Student: The target is a bacterial SnoaL-like domain-containing protein: MSQPTSPFSTLARRYLEVFNAGDATRRRALIERLFTPEATYTDPLGSVAGWDGIDTFVAGAQRQFAGLSFELGGQVDGHNHIARFQWRLGQGGASEPVVIGFDVIVTEGERISAVYGFLDKVPA

The starting binder is a nanobody, numbered sequentially: EVQLVESGGGVVQPGRSLRLSCAASGFTLSYFIMHWVRQAPGKGLEWIGNILIDGTTDYNPSLKSLVTISRDDSTNTLYLQMNSLRAEDTAIYYCAREKLFYYTLDYWGKGTLVTVSS

All structures and binding outcomes here are computed predictions, not laboratory measurements.

Describe the change in predicted affinity from the binder replacement Y102G.

Tutor: Predicted affinity rises, and this variant becomes the template, the design that further replacements build on. In CDR3, tyrosine packs against target L45 and hydrogen-bonds to its backbone, whereas glycine only grazes target Q64. Binder T28 also takes over from binder R97 in bonding to target A124, so removing the ring may let the nanobody settle differently.

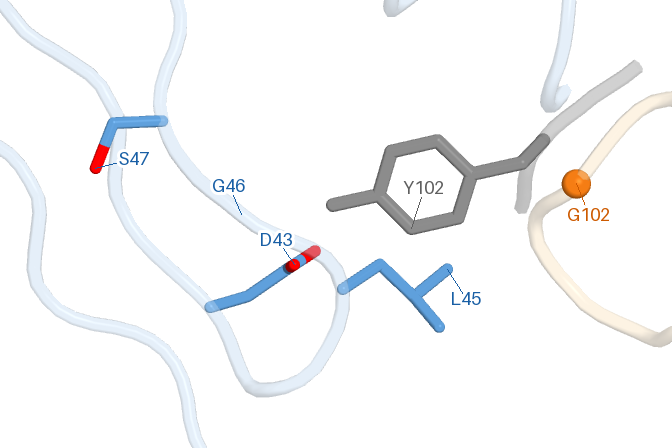
Y102G, with the old side chain grey, the new residue orange, and target D43, L45, G46 and S47 blue. Throughout, dashed lines are the polar contacts of just the one model drawn; a bond that most other predictions lack is treated as absent in the text.

Student: Do Y31A and F101V together do anything to binding?

Tutor: Yes, they greatly weaken predicted binding, so the template stays. Y31 in CDR1 rests against target V98 and P123, and F101 in CDR3 against target L45, F65 and L119. With both shortened, the nanobody cannot be placed reliably. Lost hydrophobic contact is a likely cause, but neither replacement can be blamed alone.

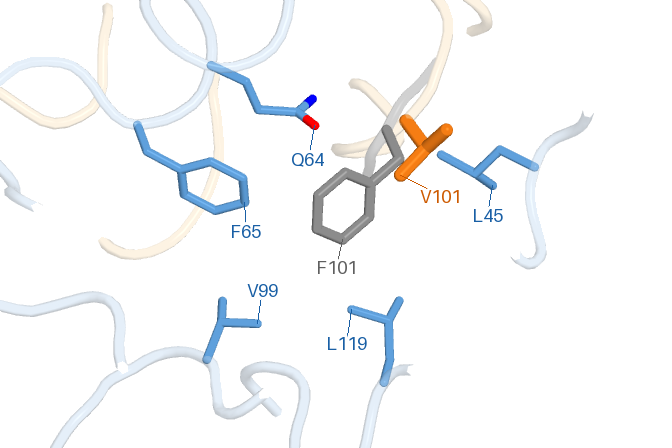
F101V laid onto the template's pose, near target L45, Q64, F65 and L119.

Student: Does E98D impair binding?

Tutor: Yes, predicted binding is severely impaired. E98 in CDR3 forms a salt bridge with target R63, while the variant has no dependable pose. Aspartate keeps the charge but is one carbon shorter, which suggests that reach matters. Glutamate stays.

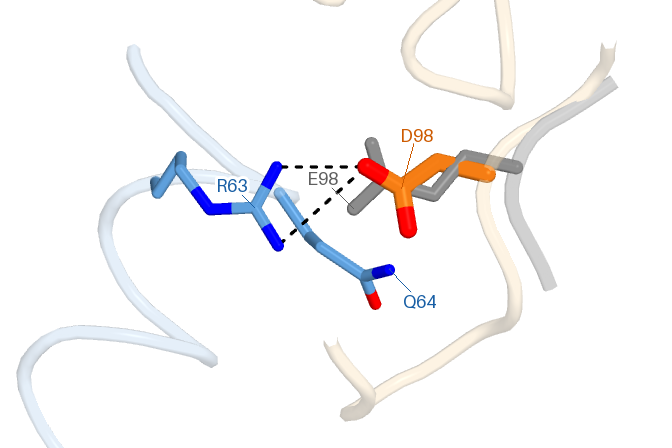
E98D beside target R63 and Q64.

Student: How does D54T alter recognition of the target?

Tutor: Predicted recognition worsens sharply, so aspartate remains. Either residue at this CDR2 position touches target A66, but binder I33 and Y103 both lose contact with target R63. Threonine's branching may shift the loop and disturb the fit further away.

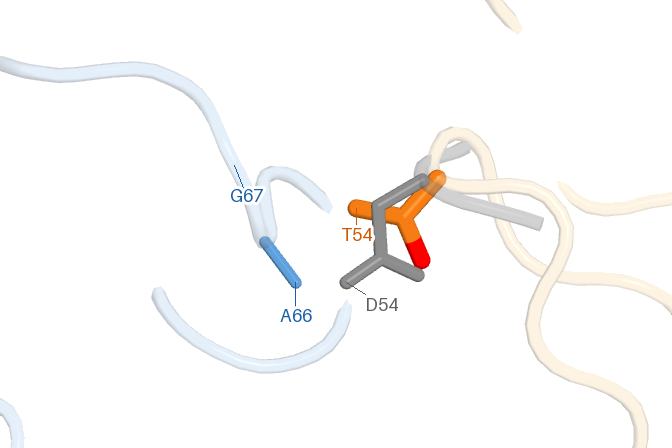
D54T beside target A66 and G67.

Student: Would I33W be worth keeping for binding?

Tutor: No, expected binding declines steeply. I33 in CDR1 lies against target R63 and Q64, and with tryptophan no convincing arrangement emerges. The large ring probably does not fit there.

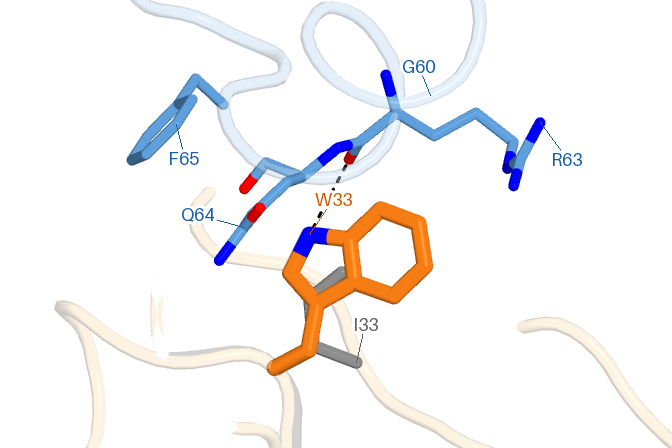
I33W with target G60, R63, Q64 and F65.

Student: What change in predicted affinity follows I53L?

Tutor: Predicted affinity rises, making this the template. Both isomers contact target F65 from CDR2, but binder L52 now reaches target A66, while binder K99 loses its backbone hydrogen bond to target Q64. Moving the branch outward may help the loop lie against the target.

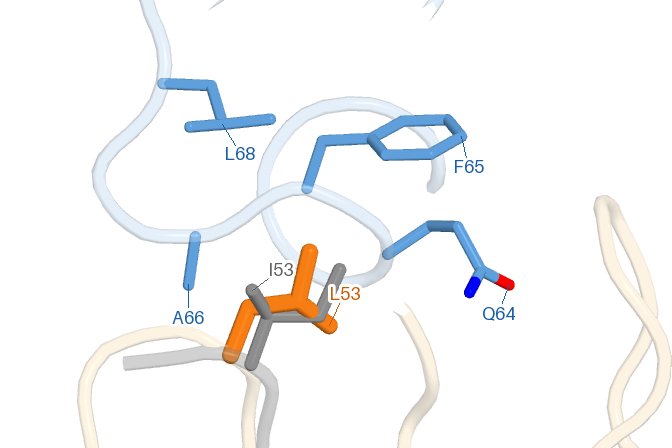
I53L with target Q64, F65, A66 and L68.

Student: Does I33L affect binding at all?

Tutor: Yes, it greatly weakens modelled binding and is dropped. Isoleucine's packing against target R63 and Q64 gives way to an uncertain pose. Leucine is the same size, so this position seems sensitive to shape as well as bulk.

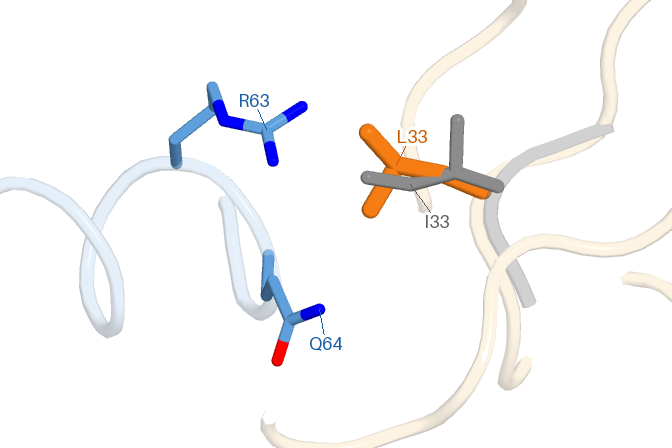
I33L beside target R63 and Q64.

Student: Does G26I impair binding?

Tutor: No, predicted binding is left about the same, and the template keeps glycine. Either residue only brushes target A124 from the edge of CDR1, so the added side chain apparently has little to grip.

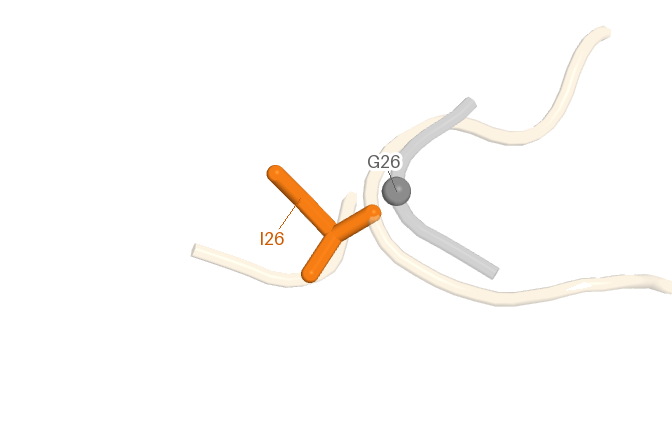
G26I, with no target residue close enough to draw.

Student: How do Y31N and Y103K together alter recognition?

Tutor: Predicted recognition improves, and both enter the template. At binder position 31, asparagine keeps contact with target V98, gives up target P123 and hydrogen-bonds to the backbone of target A124. In CDR3, Y103 leans on target R63, whereas lysine has no consistent partner in this variant. The new hydrogen bond may help, but the two replacements cannot be judged separately.

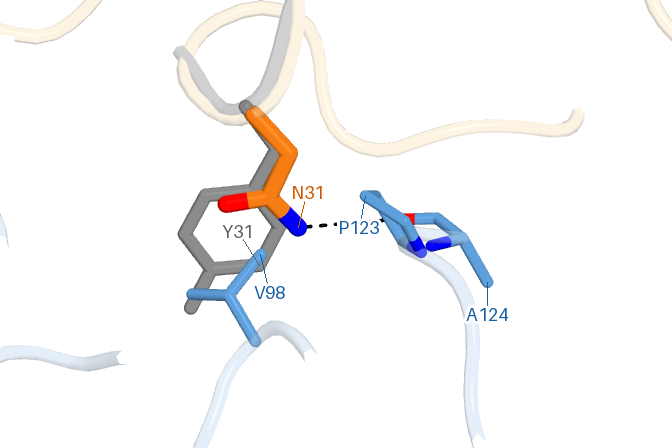
Y31N with target V98, P123 and A124.

Student: If F101M were adopted, would it be worth keeping?

Tutor: Yes, predicted binding improves, and it joins the template. Methionine retains the contact with target L45 and the backbone hydrogen bond to target Q64. It trades the ring's contacts with target F65 and L119 for target F57, G60, A61 and Q64, and binder L100 also gains contact with that glutamine. A flexible hydrophobic chain plausibly follows this helix better than a rigid ring.

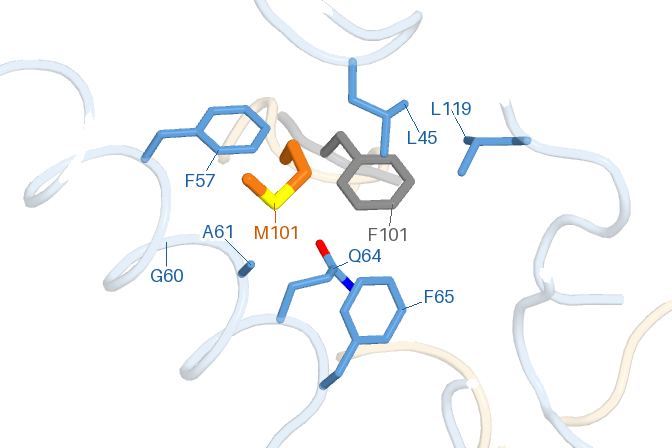
F101M among target L45, F57, G60, A61, Q64, F65 and L119.

Student: On this template, how does predicted affinity change with I33L?

Tutor: Predicted affinity again falls steeply, so isoleucine stays. It still sits against target R63 and Q64, and leucine still leaves the pose unresolved. The intervening replacements do not seem to relax the preference for its shape.

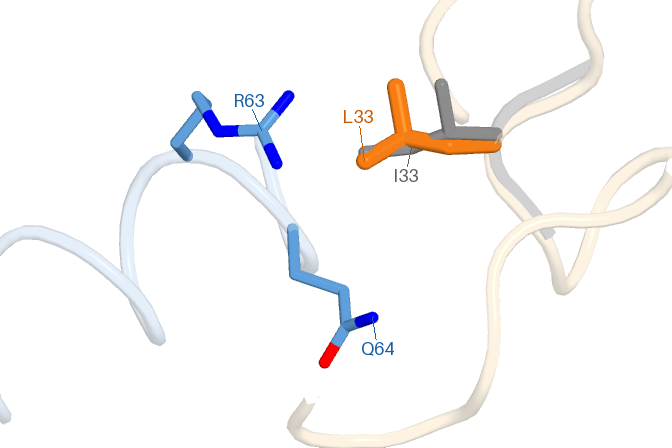
I33L next to target R63 and Q64.

Student: Does D54L do anything to binding?

Tutor: Yes, it weakens predicted binding and is set aside. Binder D54 now has a backbone hydrogen bond with target A66 as well as packing against it. Leucine contacts target G67, L68 and Q91 instead. Binder L52 also loses target A66, and binder T28 loses its backbone pairing with target A124. The new packing apparently cannot repay those losses.

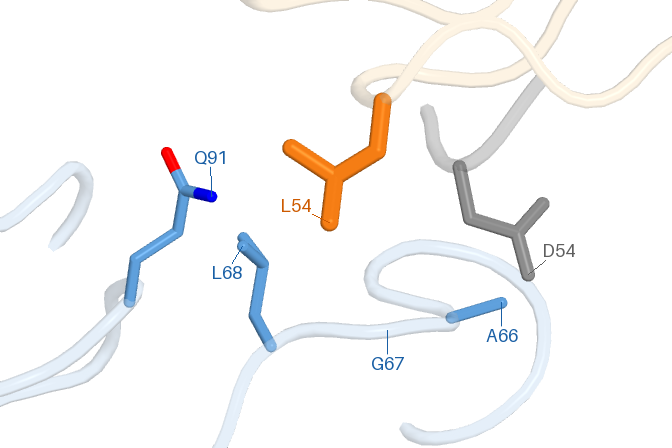
D54L with target A66, G67, L68 and Q91.

Student: Does F32L impair binding?

Tutor: Yes, computed binding suffers badly, so phenylalanine remains. Its ring in CDR1 spans target P123 and A124, while leucine covers only the proline. Binder T28 and N31 each lose a hydrogen bond to target A124, although binder R97 gains one. The ring may hold the target's chain end in position for its neighbours.

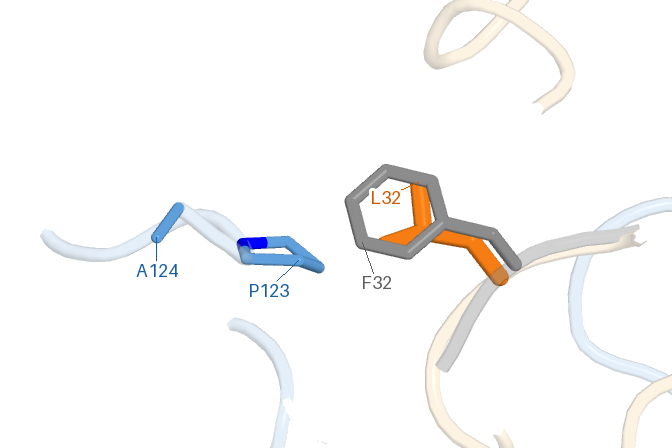
F32L beside target P123 and A124.

Student: How does L53V alter recognition?

Tutor: Modelled recognition becomes much worse, and leucine stays. Valine loses the packing against target F65 and merely skims target Q64 and A66, while binder L52 loses that alanine. Valine is probably too short, and like isoleucine it branches close to the backbone.

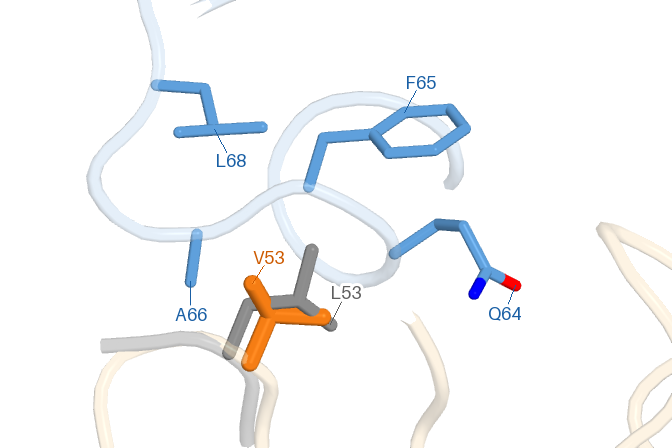
L53V with target Q64, F65, A66 and L68.

Student: Would T28F and D54F together be worth keeping?

Tutor: No, predicted binding declines heavily. In CDR1, F28 keeps the backbone pairing with target A124 and packs there, but lacks threonine's side-chain hydrogen bond. Binder F54 leaves target A66 for G67, L68 and Q91, and binder L100 and M101 stop packing against target Q64. The shift resembles D54L, though either replacement could contribute to the decline.

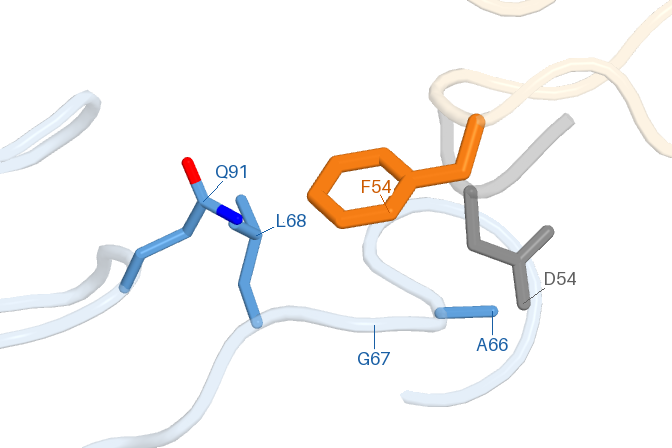
D54F with target A66, G67, L68 and Q91.

Student: Describe the change in predicted affinity from N31L.

Tutor: Predicted affinity falls sharply, so asparagine stays. Leucine keeps target V98 and adds target P123, but its side chain cannot hydrogen-bond to target A124. Binder D54 also loses its backbone bond with target A66. A polar group seems more useful here than extra packing on this template.

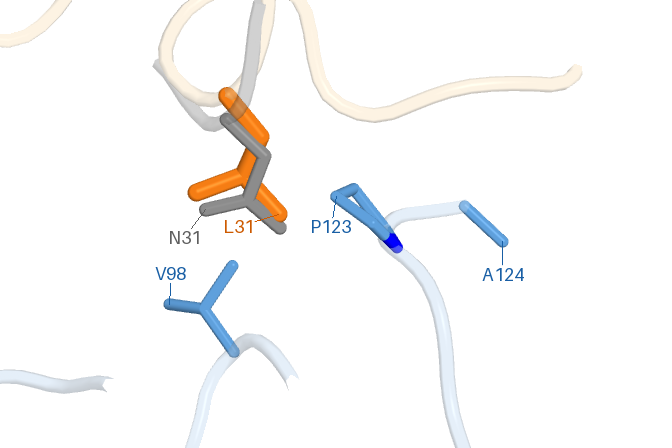
N31L with target V98, P123 and A124.

Student: Which variant is best overall?

Tutor: The one carrying Y31N, I53L, F101M, Y102G and Y103K, which has a confidently modelled interface and is predicted to bind far better than the start: EVQLVESGGGVVQPGRSLRLSCAASGFTLSNFIMHWVRQAPGKGLEWIGNILLDGTTDYNPSLKSLVTISRDDSTNTLYLQMNSLRAEDTAIYYCAREKLMGKTLDYWGKGTLVTVSS

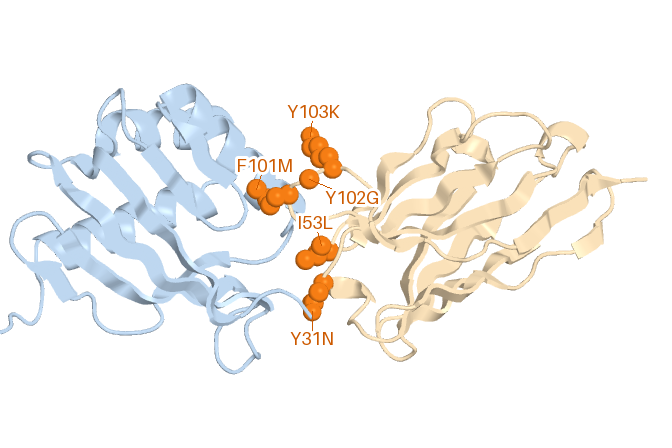
The whole final complex, with the target pale blue, the binder pale orange and side chains that differ from the start as orange spheres.

Student: What does this target want from a binder?

Tutor: At the target's chain end, P123 and A124, the predictions favour an aromatic binder F32 with small hydrogen-bonding neighbours, T28 and N31. Around target R63 and Q64, they favour the branched shape of binder I33 and the long acidic side chain of E98, with flexible M101 along the same helix. The target loop at F65 and A66 suits leucines at binder positions 52, 53 and 100, with aspartate at 54. Glycine is preferred to tyrosine at binder position 102. Binder K103 ends up against the like-charged target R63, and its own value is unclear.

The predictions argue against shortening binder residues 53 or 98, removing the ring at 32, putting leucine at 31, or placing threonine or bulky hydrophobic residues at 54. At 33, they disfavour both tryptophan and leucine, so even a side chain of the same size is no safe substitute.